# Designing a minibinder for a Streptomyces ATP-binding protein

The target is an ATP-binding protein from Streptomyces yangpuensis, or possibly one domain of it. Its site is mostly helical, with leucines and a tryptophan alongside arginines, acidic residues and a short loop. A 63-residue minibinder meets it through helices 1 and 3.

Target sequence: MPVSRQQRFPQARASVRAARQFAGDALAEWGVSERRDDIRLCVSELAANAVLHGVPEGREFCVRLSLDEGVLWIEVRDSGPGRPVAERVGPEAQRGRGLWLVTTLADEFHIRGEGVGKSARAGFKTLSG

Starting binder: MKELVEFFLKMHDEFSDLFGDGKATKEEIKEIFDKYEELAKEELPDNELAKKNIKYLKDAYLQ

Predicted structure:
């Protein structure tokens, strides 16, 4: 049975801790202990990317975690100016974007343009589903 | 990879502590990056991924 939680955060540097805590709470609620540190780190990296490359203070980014059929998904969506272009991030395509840890740790990773913002999605296979 | 994950979680926690005080200056941010650049030489020797990620974060936080 799929479950999800999402929360919006201001694009402020303190929000990285808030996003990491939000992820830890969701994982604890769902009983996901496998890959917990990998997932918490990737949330921190994605949140930092949103904060550091986002628009001026006063805008938000959204973090969504979902667990579906044993796969834990992180989605981070910002509202900053960006290309409205769907893009699959592979090892070569991620050059210059940062997020090397996410690409290395996640089983799947995608970055897409959405109107005036961007979204990043990372998937982690778990045994506890 | 476990050492890499633990290293960066510690670094993010330290930044969280700094920003939680609301007093982060560029000098304080640089001090954290200098510290973790040195720690990486000991804890993650010759790890190009760690080196790249630290440099990326340093450049972004200090711009």
């Amino acid at each position: 049975m799929p479950v999800s939680r999402q929360q919006r955060f201001p694009q402020a540097r303190a929000s990285v801790r808030a996003a990491r805590q939000f992820a830890g709470d969701a994982l604890a609620e769902w009983g996901v202990s496998e890959r917990r540190d990998d997932i918490r780190l990737c949330v921190s990296e994605l949140a930092a990317n949103a904060v550091l490359h986002g628009v001026p203070e006063g805008r938000e980014f959204c973090v969504r975690l979902s667990l579906d059929e044993g796969v834990l998904w992180i989605e981070v969506r910002d509202s900053g100016p960006g290309r409205p272009v769907a893009e699959r991030v592979g090892p070569e395509a991620q050059r210059g974007r940062g997020l090397w840890l996410v690409t290395t740790l996640a089983d799947e990773f995608h970055i897409r343009g959405e109107g005036v913002g961007k979204s990043a999605r990372a998937g982690f296979k778990t045994l506890s589903g | 990879m476990k050492e890499l994950v633990e290293f960066f979680l510690k670094m993010h926690d330290e930044f969280s502590d700094l920003f939680g005080d609301g007093k982060a200056t560029k000098e304080e941010i640089k001090e954290i990056f200098d510290k973790y650049e040195e720690l990486a030489k000991e804890e993650l020797p010759d790890n190009e991924l760690a080196k790249k990620n630290i440099k990326y974060l340093k450049d972004a936080y200090l711009q």

All structures and binding changes here are computed, and none is confirmed by measurement. Each variant is compared with the baseline, the best design so far. Residues belong to the binder unless marked as the target's.

## Around F8

Variant 1 combines F8V, H12D and L57V. F8 packs on target L41 and L101, H12 hydrogen-bonds to target E45, and L57 grazes the target. Would dropping this variant mean missing a better binder?

Prediction: No, binding declines sharply. V8 reaches only target L41, and V57 makes no steady contact. D12 bonds to target S44 but sits near target E45, so repulsion probably compounds the lost packing.

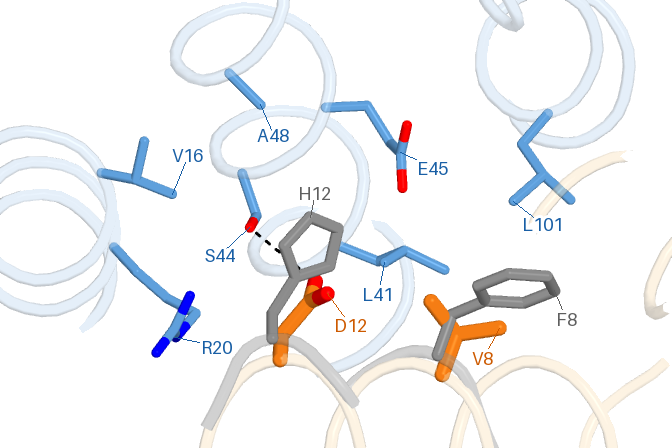
H12D and F8V near target L41, S44, E45 and L101, with old side chains gray, new ones orange and target residues blue. Here and below, any dashes link polar atoms that lie close in one sampled model; the text follows the consensus of the predictions, so the two can differ.

Variant 2 carries F8S, L9A and L49N. The old residues together cover target D37, R40, L41, W100, L101 and T104. Does it retain less affinity than the baseline?

Prediction: Yes, far less. No reliable pose emerges, plausibly because three hydrophobic contacts are stripped back at once.

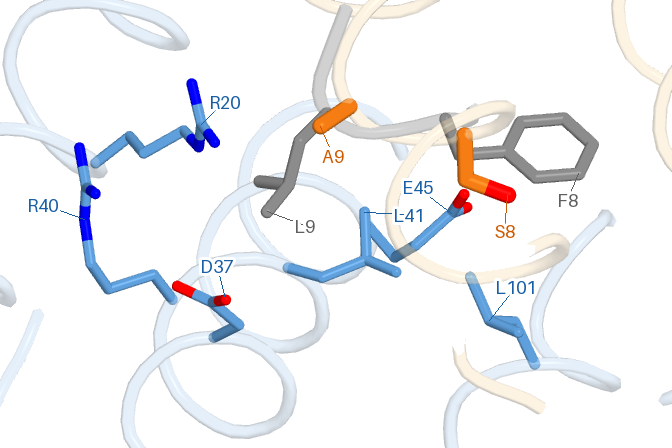
F8S and L9A near target R40, L41 and L101.

Variant 3 pairs F8L with L57E. F8 rests on target L41 and L101, while L57 brushes target E45 and L52. Is recognition compromised?

Prediction: Yes, it suffers. L8 keeps both partners, but M1 and L4 lose contacts. E57 approaches target E45, suggesting charge repulsion.

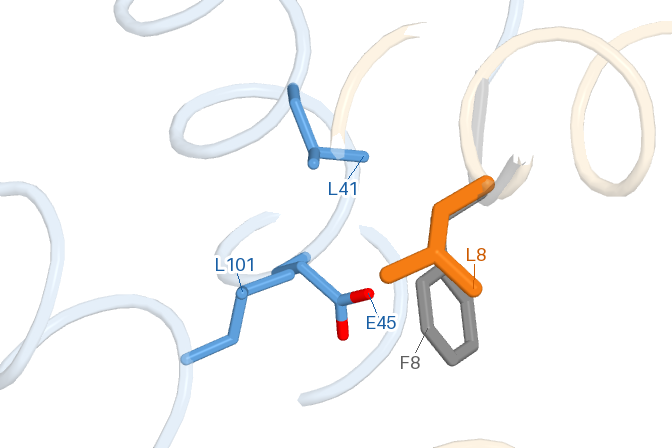
F8L near target L41, E45 and L101.

## The aromatics of helix 3

Variant 4 introduces F19Y, K52V and Y61W. F19 touches target R13, K52 lies on target W100, and Y61 contacts target R13 and L52. If built, would it beat the baseline?

Prediction: Probably not; it falls short. Y19 and V52 keep their partners, but W61 trades target L52 for V16, and Y56 loses its bond to target N49. The larger ring may unsettle helix 3.

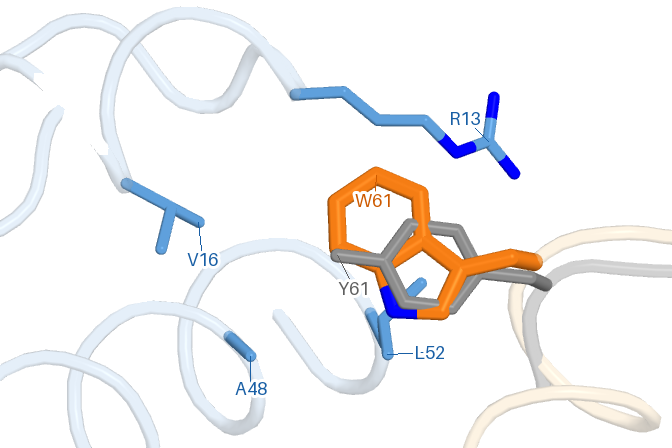
Y61W near target R13, V16 and L52.

Variant 5 carries D17V, L49F and Y56S. D17 forms a salt bridge with target R17, L49 covers target W100, L101 and T104, and Y56 contacts target N49, H53, G98 and W100. Would discarding it forfeit a better binder?

Prediction: No, binding falls steeply. The bridge disappears, and F49 misses target L101. S56 bonds to the backbone of target R97 and G98, but presumably cannot replace the ring's packing.

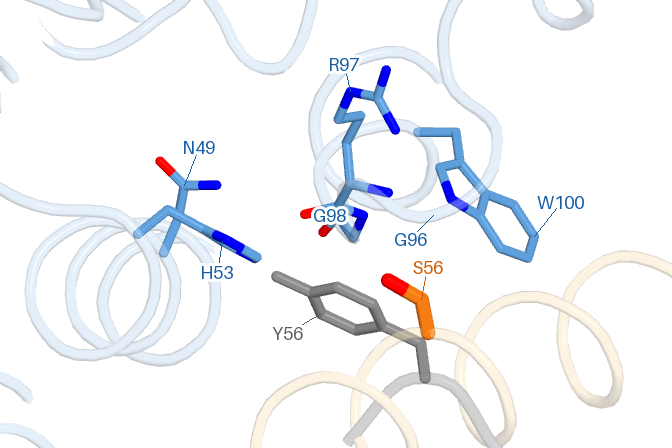
Y56S near target H53, R97, G98 and W100.

## Helix 1 and the charged residues

Variant 6 pairs V5T with D13E. V5 packs on target D37, L41 and L105, and D13 bridges to target R20. Does it hold less affinity than the baseline?

Prediction: No, it holds more and becomes the baseline. T5 gives up target L105 but hydrogen-bonds to target D38, while E13 reaches target R17 as well as R20. Either could help; a hydroxyl seems well suited to this acidic spot.

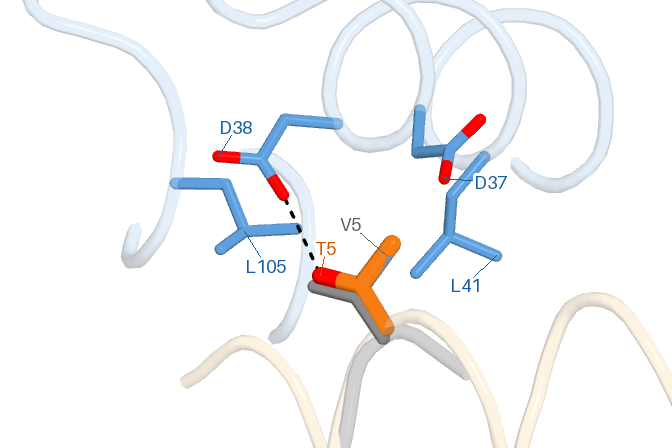
V5T near target D37, D38, L41 and L105.

Variant 7 combines T5L, D17Q and K52Y. T5 bonds to target D38, D17 pairs with target R17, and K52 rests on target W100. Does this compromise recognition?

Prediction: Yes, severely, leaving no dependable pose. Losing both the hydroxyl and the acid may matter, but there are no contacts to confirm it.

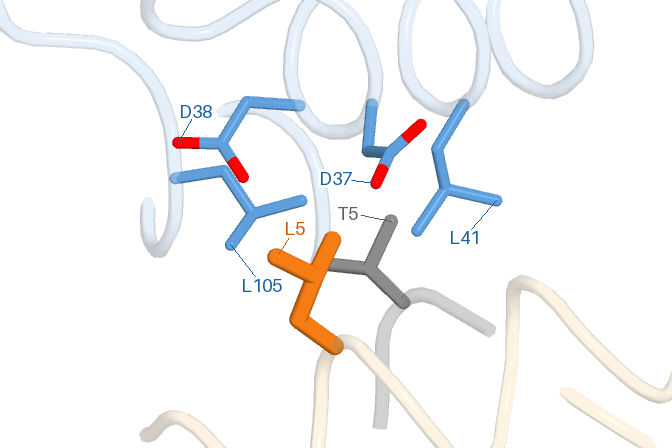
T5L near target D37, D38 and L41.

Variant 8 carries E13D, F19T and G20S. E13 bridges to target R17 and R20, F19 packs on target R13, and G20 skims target A14. Would it outperform the baseline?

Prediction: Most likely, yes, and all three mutations carry forward. D13 bridges only to target R20, while T19 and S20 just brush target R13 and R17, respectively. These sparser contacts do not explain the gain.

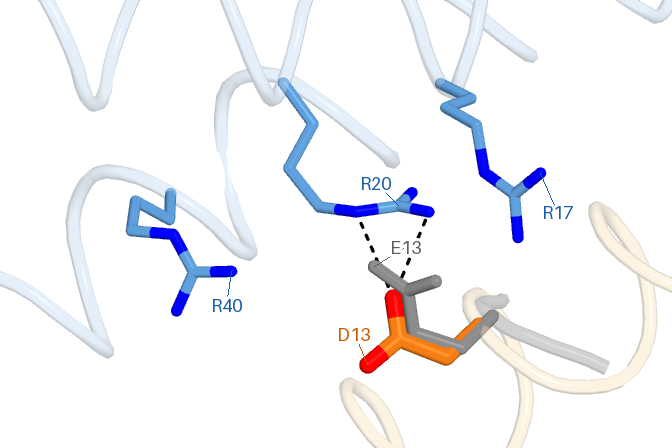
E13D near target R17, R20 and R40.

Variant 9 pairs D13E with K52M. D13 engages target R20, and K52 touches target W100. Would skipping it mean overlooking a better binder?

Prediction: No, it binds about the same, so the baseline stays. E13 adds a bridge to target R17, and M52 keeps the tryptophan contact. Either acid appears acceptable at position 13.

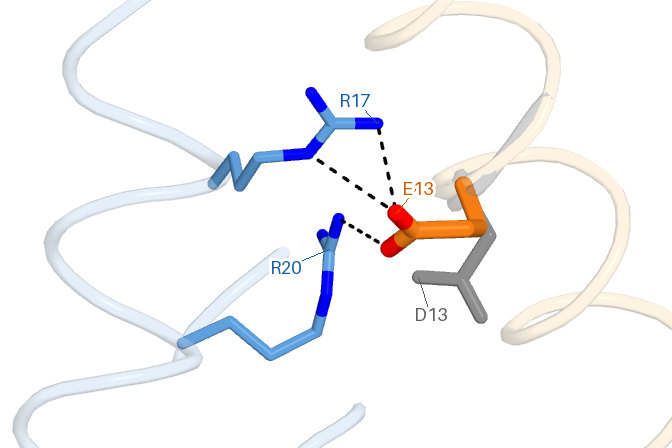
D13E near target R17 and R20.

Variant 10 combines D17I and L57E. D17 pairs with target R17, and L57 lightly touches target E45, A48 and L52. Is its affinity lower than the baseline's?

Prediction: Yes, much lower. I17 finds no steady partner, E57 sits near target E45, and L49 loses packing. Exchanging an attraction for a repulsion is a likely cause.

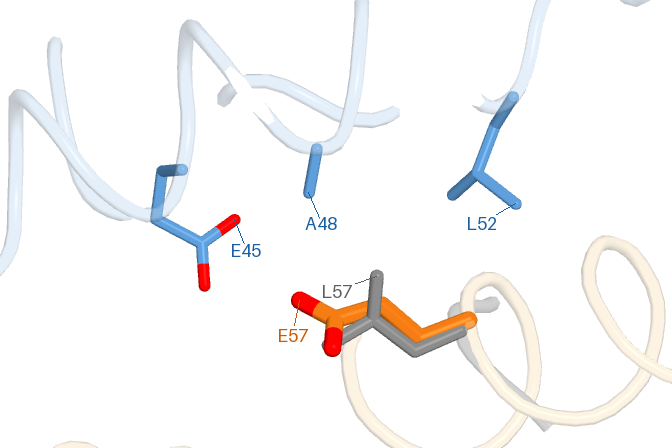
L57E near target E45, A48 and L52.

Variant 11 introduces T5P, F8L and D17E. T5 bonds to target D38, F8 covers target L41 and L101, and D17 bridges to target R17. Is recognition impaired?

Prediction: Yes, greatly. E17 preserves the bridge and L8 its partners, but P5 loses the hydrogen bond and target L41. Both L4 and N53 leave target L101. Proline may distort the start of helix 1.

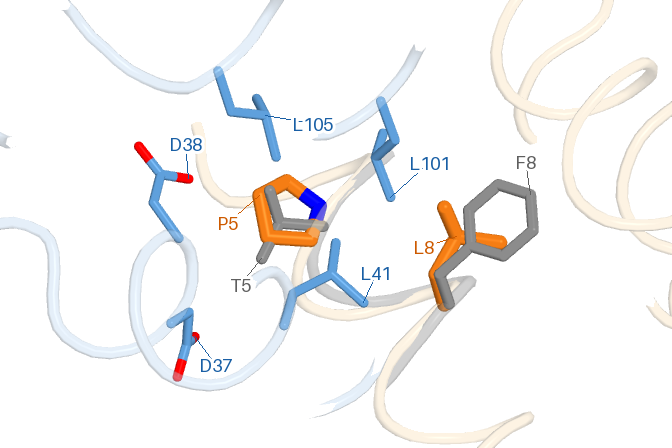
T5P and F8L near target D38, L41 and L101.

## Across both helices

Variant 12 adds N53H to D13E and K52M. N53 bonds to target E45 and packs on target W100 and L101; D13 meets target R20, and K52 target W100. Would it beat the baseline?

Prediction: Probably not; they come out even, and the baseline stays. The new H53 keeps asparagine's partners and adds target G98, E13 switches to target R40, and M52 loses steady contact. Added packing may offset contacts lost by L49 and Y56.

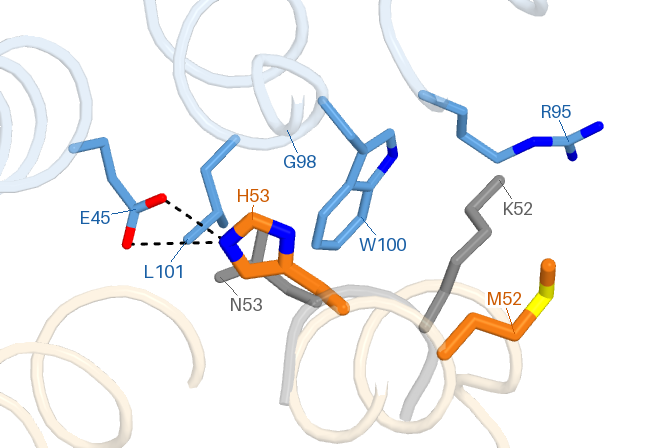
N53H and K52M near target E45, W100 and L101.

Variant 13 pairs S16E with D17L. S16 hydrogen-bonds to target R20, and D17 bridges to target R17. Would leaving it out cost a better binder?

Prediction: No, binding weakens. E16 gains a salt bridge with target R20, but L17 makes no lasting contact. The new bridge apparently cannot replace the old one.

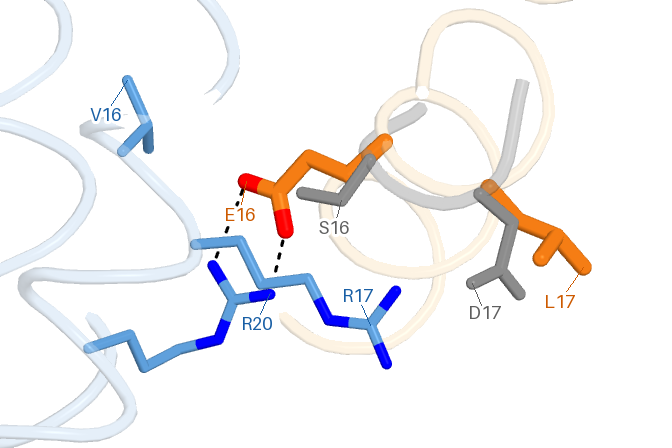
S16E and D17L near target R17 and R20.

Variant 14 carries L9F and A60G. L9 packs on target D37, R40 and L41, and A60 on target L52. Does it keep less affinity than the baseline?

Prediction: Yes, far less. The pose shifts, with F9 reaching target R20 and S44 as M1, L4 and T5 lose contacts. G60 no longer packs on target L52. The bulky ring may displace helix 1, while glycine may loosen helix 3.

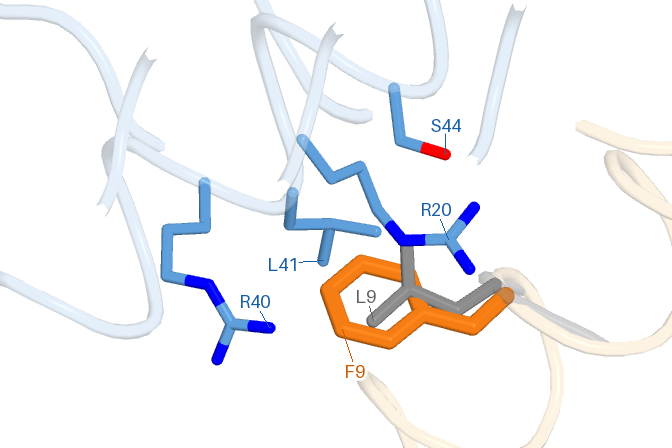
L9F near target R20, R40, L41 and S44, with the old binder laid onto the new pose.

Variant 15 combines F8L, K52N and L57F. F8 contacts target L41 and L101, K52 touches target W100, and L57 grazes target E45, A48 and L52. Does recognition suffer?

Prediction: Yes, it declines. F57 packs more closely, and L8 and N52 keep their partners. Yet M1 and L4 lose contacts, as in every F8L variant, suggesting that phenylalanine helps seat the binder's N-terminus.

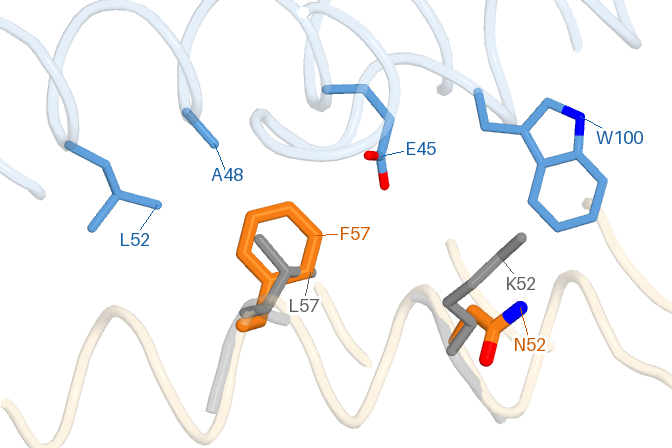
L57F and K52N near target E45, A48, L52 and W100.

Variant 16 introduces L49Q, N53R and Y61F. L49 and N53 both pack on target W100 and L101, N53 bonds to target E45, and Y61 contacts target R13 and L52. Would it surpass the baseline?

Prediction: Probably not; it binds less well. R53 forms a salt bridge with target E45, and F61 keeps its partners. However, Q49 and R53 both miss target L101, and the lost packing may outweigh the bridge.

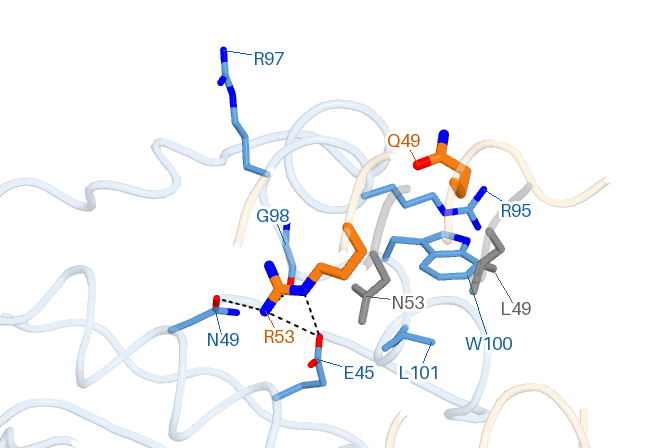
N53R and L49Q near target E45, W100 and L101.

Variant 17 pairs L49M with K52I. L49 spans target W100, L101 and T104, and K52 rests on target W100. Would setting it aside mean missing a better binder?

Prediction: No, binding drops. M49 keeps only target W100, I52 merely brushes target R95, and N53 loses its bond to target E45. Leucine's shape, beyond its hydrophobicity, seems to matter at position 49.

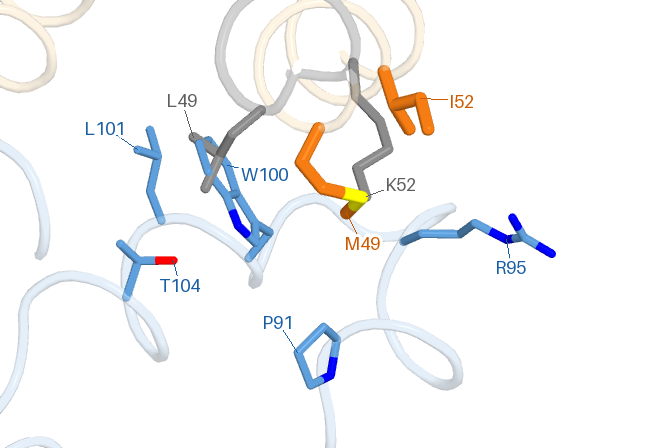
L49M and K52I near target R95, W100, L101 and T104.

Variant 18 carries H12Q and S20P. H12 packs on target S44 and bonds to target E45, while S20 skims target R17. Does it retain less affinity than the baseline?

Prediction: Yes, much less. Q12 bonds to both target S44 and E45, and P20 grazes target A14, so contacts explain little. Losing the ring or straining the backbone with proline could be responsible.

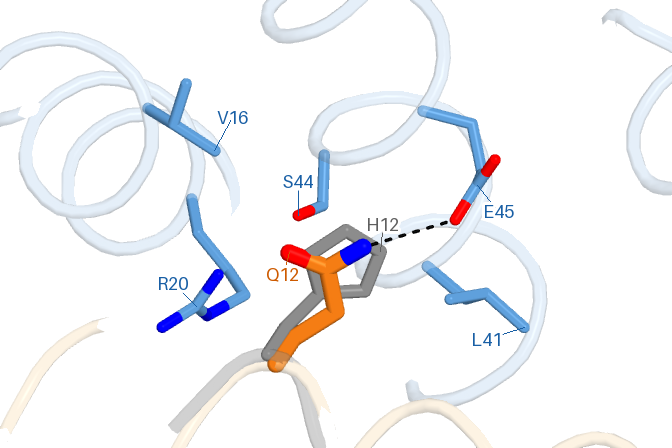
H12Q near target S44 and E45.

## What the target wants

The best design is variant 8, which differs from the start by V5T, F19T and G20S and is predicted to bind far better.

Final binder: MKELTEFFLKMHDEFSDLTSDGKATKEEIKEIFDKYEELAKEELPDNELAKKNIKYLKDAYLQ

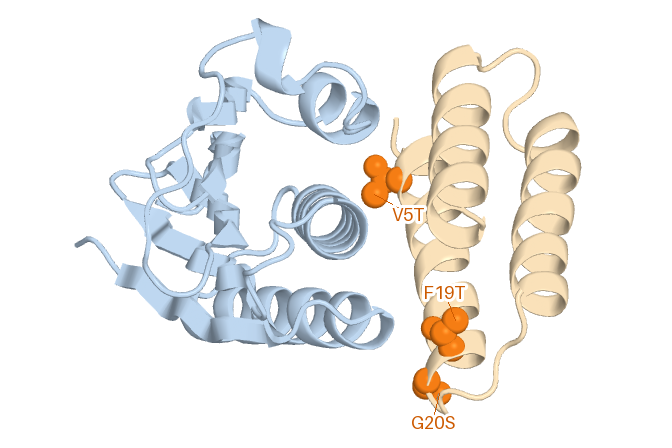
The final complex, with the target pale blue, the binder pale orange and side chains that differ from the start as orange spheres.

Because mutations always come in groups, the preferences at single positions are inferences. The predictions favor a hydrophobic core of F8, L9 and L49 against target L41, W100 and L101, supported by M1 and L4. Along helix 3, they favor keeping the Y56 ring beside target H53 and W100, and A60 and Y61 on target L52.

Around that core, they favor threonine at 5 for target D38, histidine at 12 and asparagine or histidine at 53 for target E45, either acid at 13, and aspartate at 17 for target R17. Small polar residues appear to suit 19 and 20, and methionine is tolerated at 52.

The predictions disfavor acids at 12 or 57 near target E45, uncharged residues at 17, smaller side chains at 8 or 56, extra bulk at 9, replacements for L49, and proline or new glycine in the helices.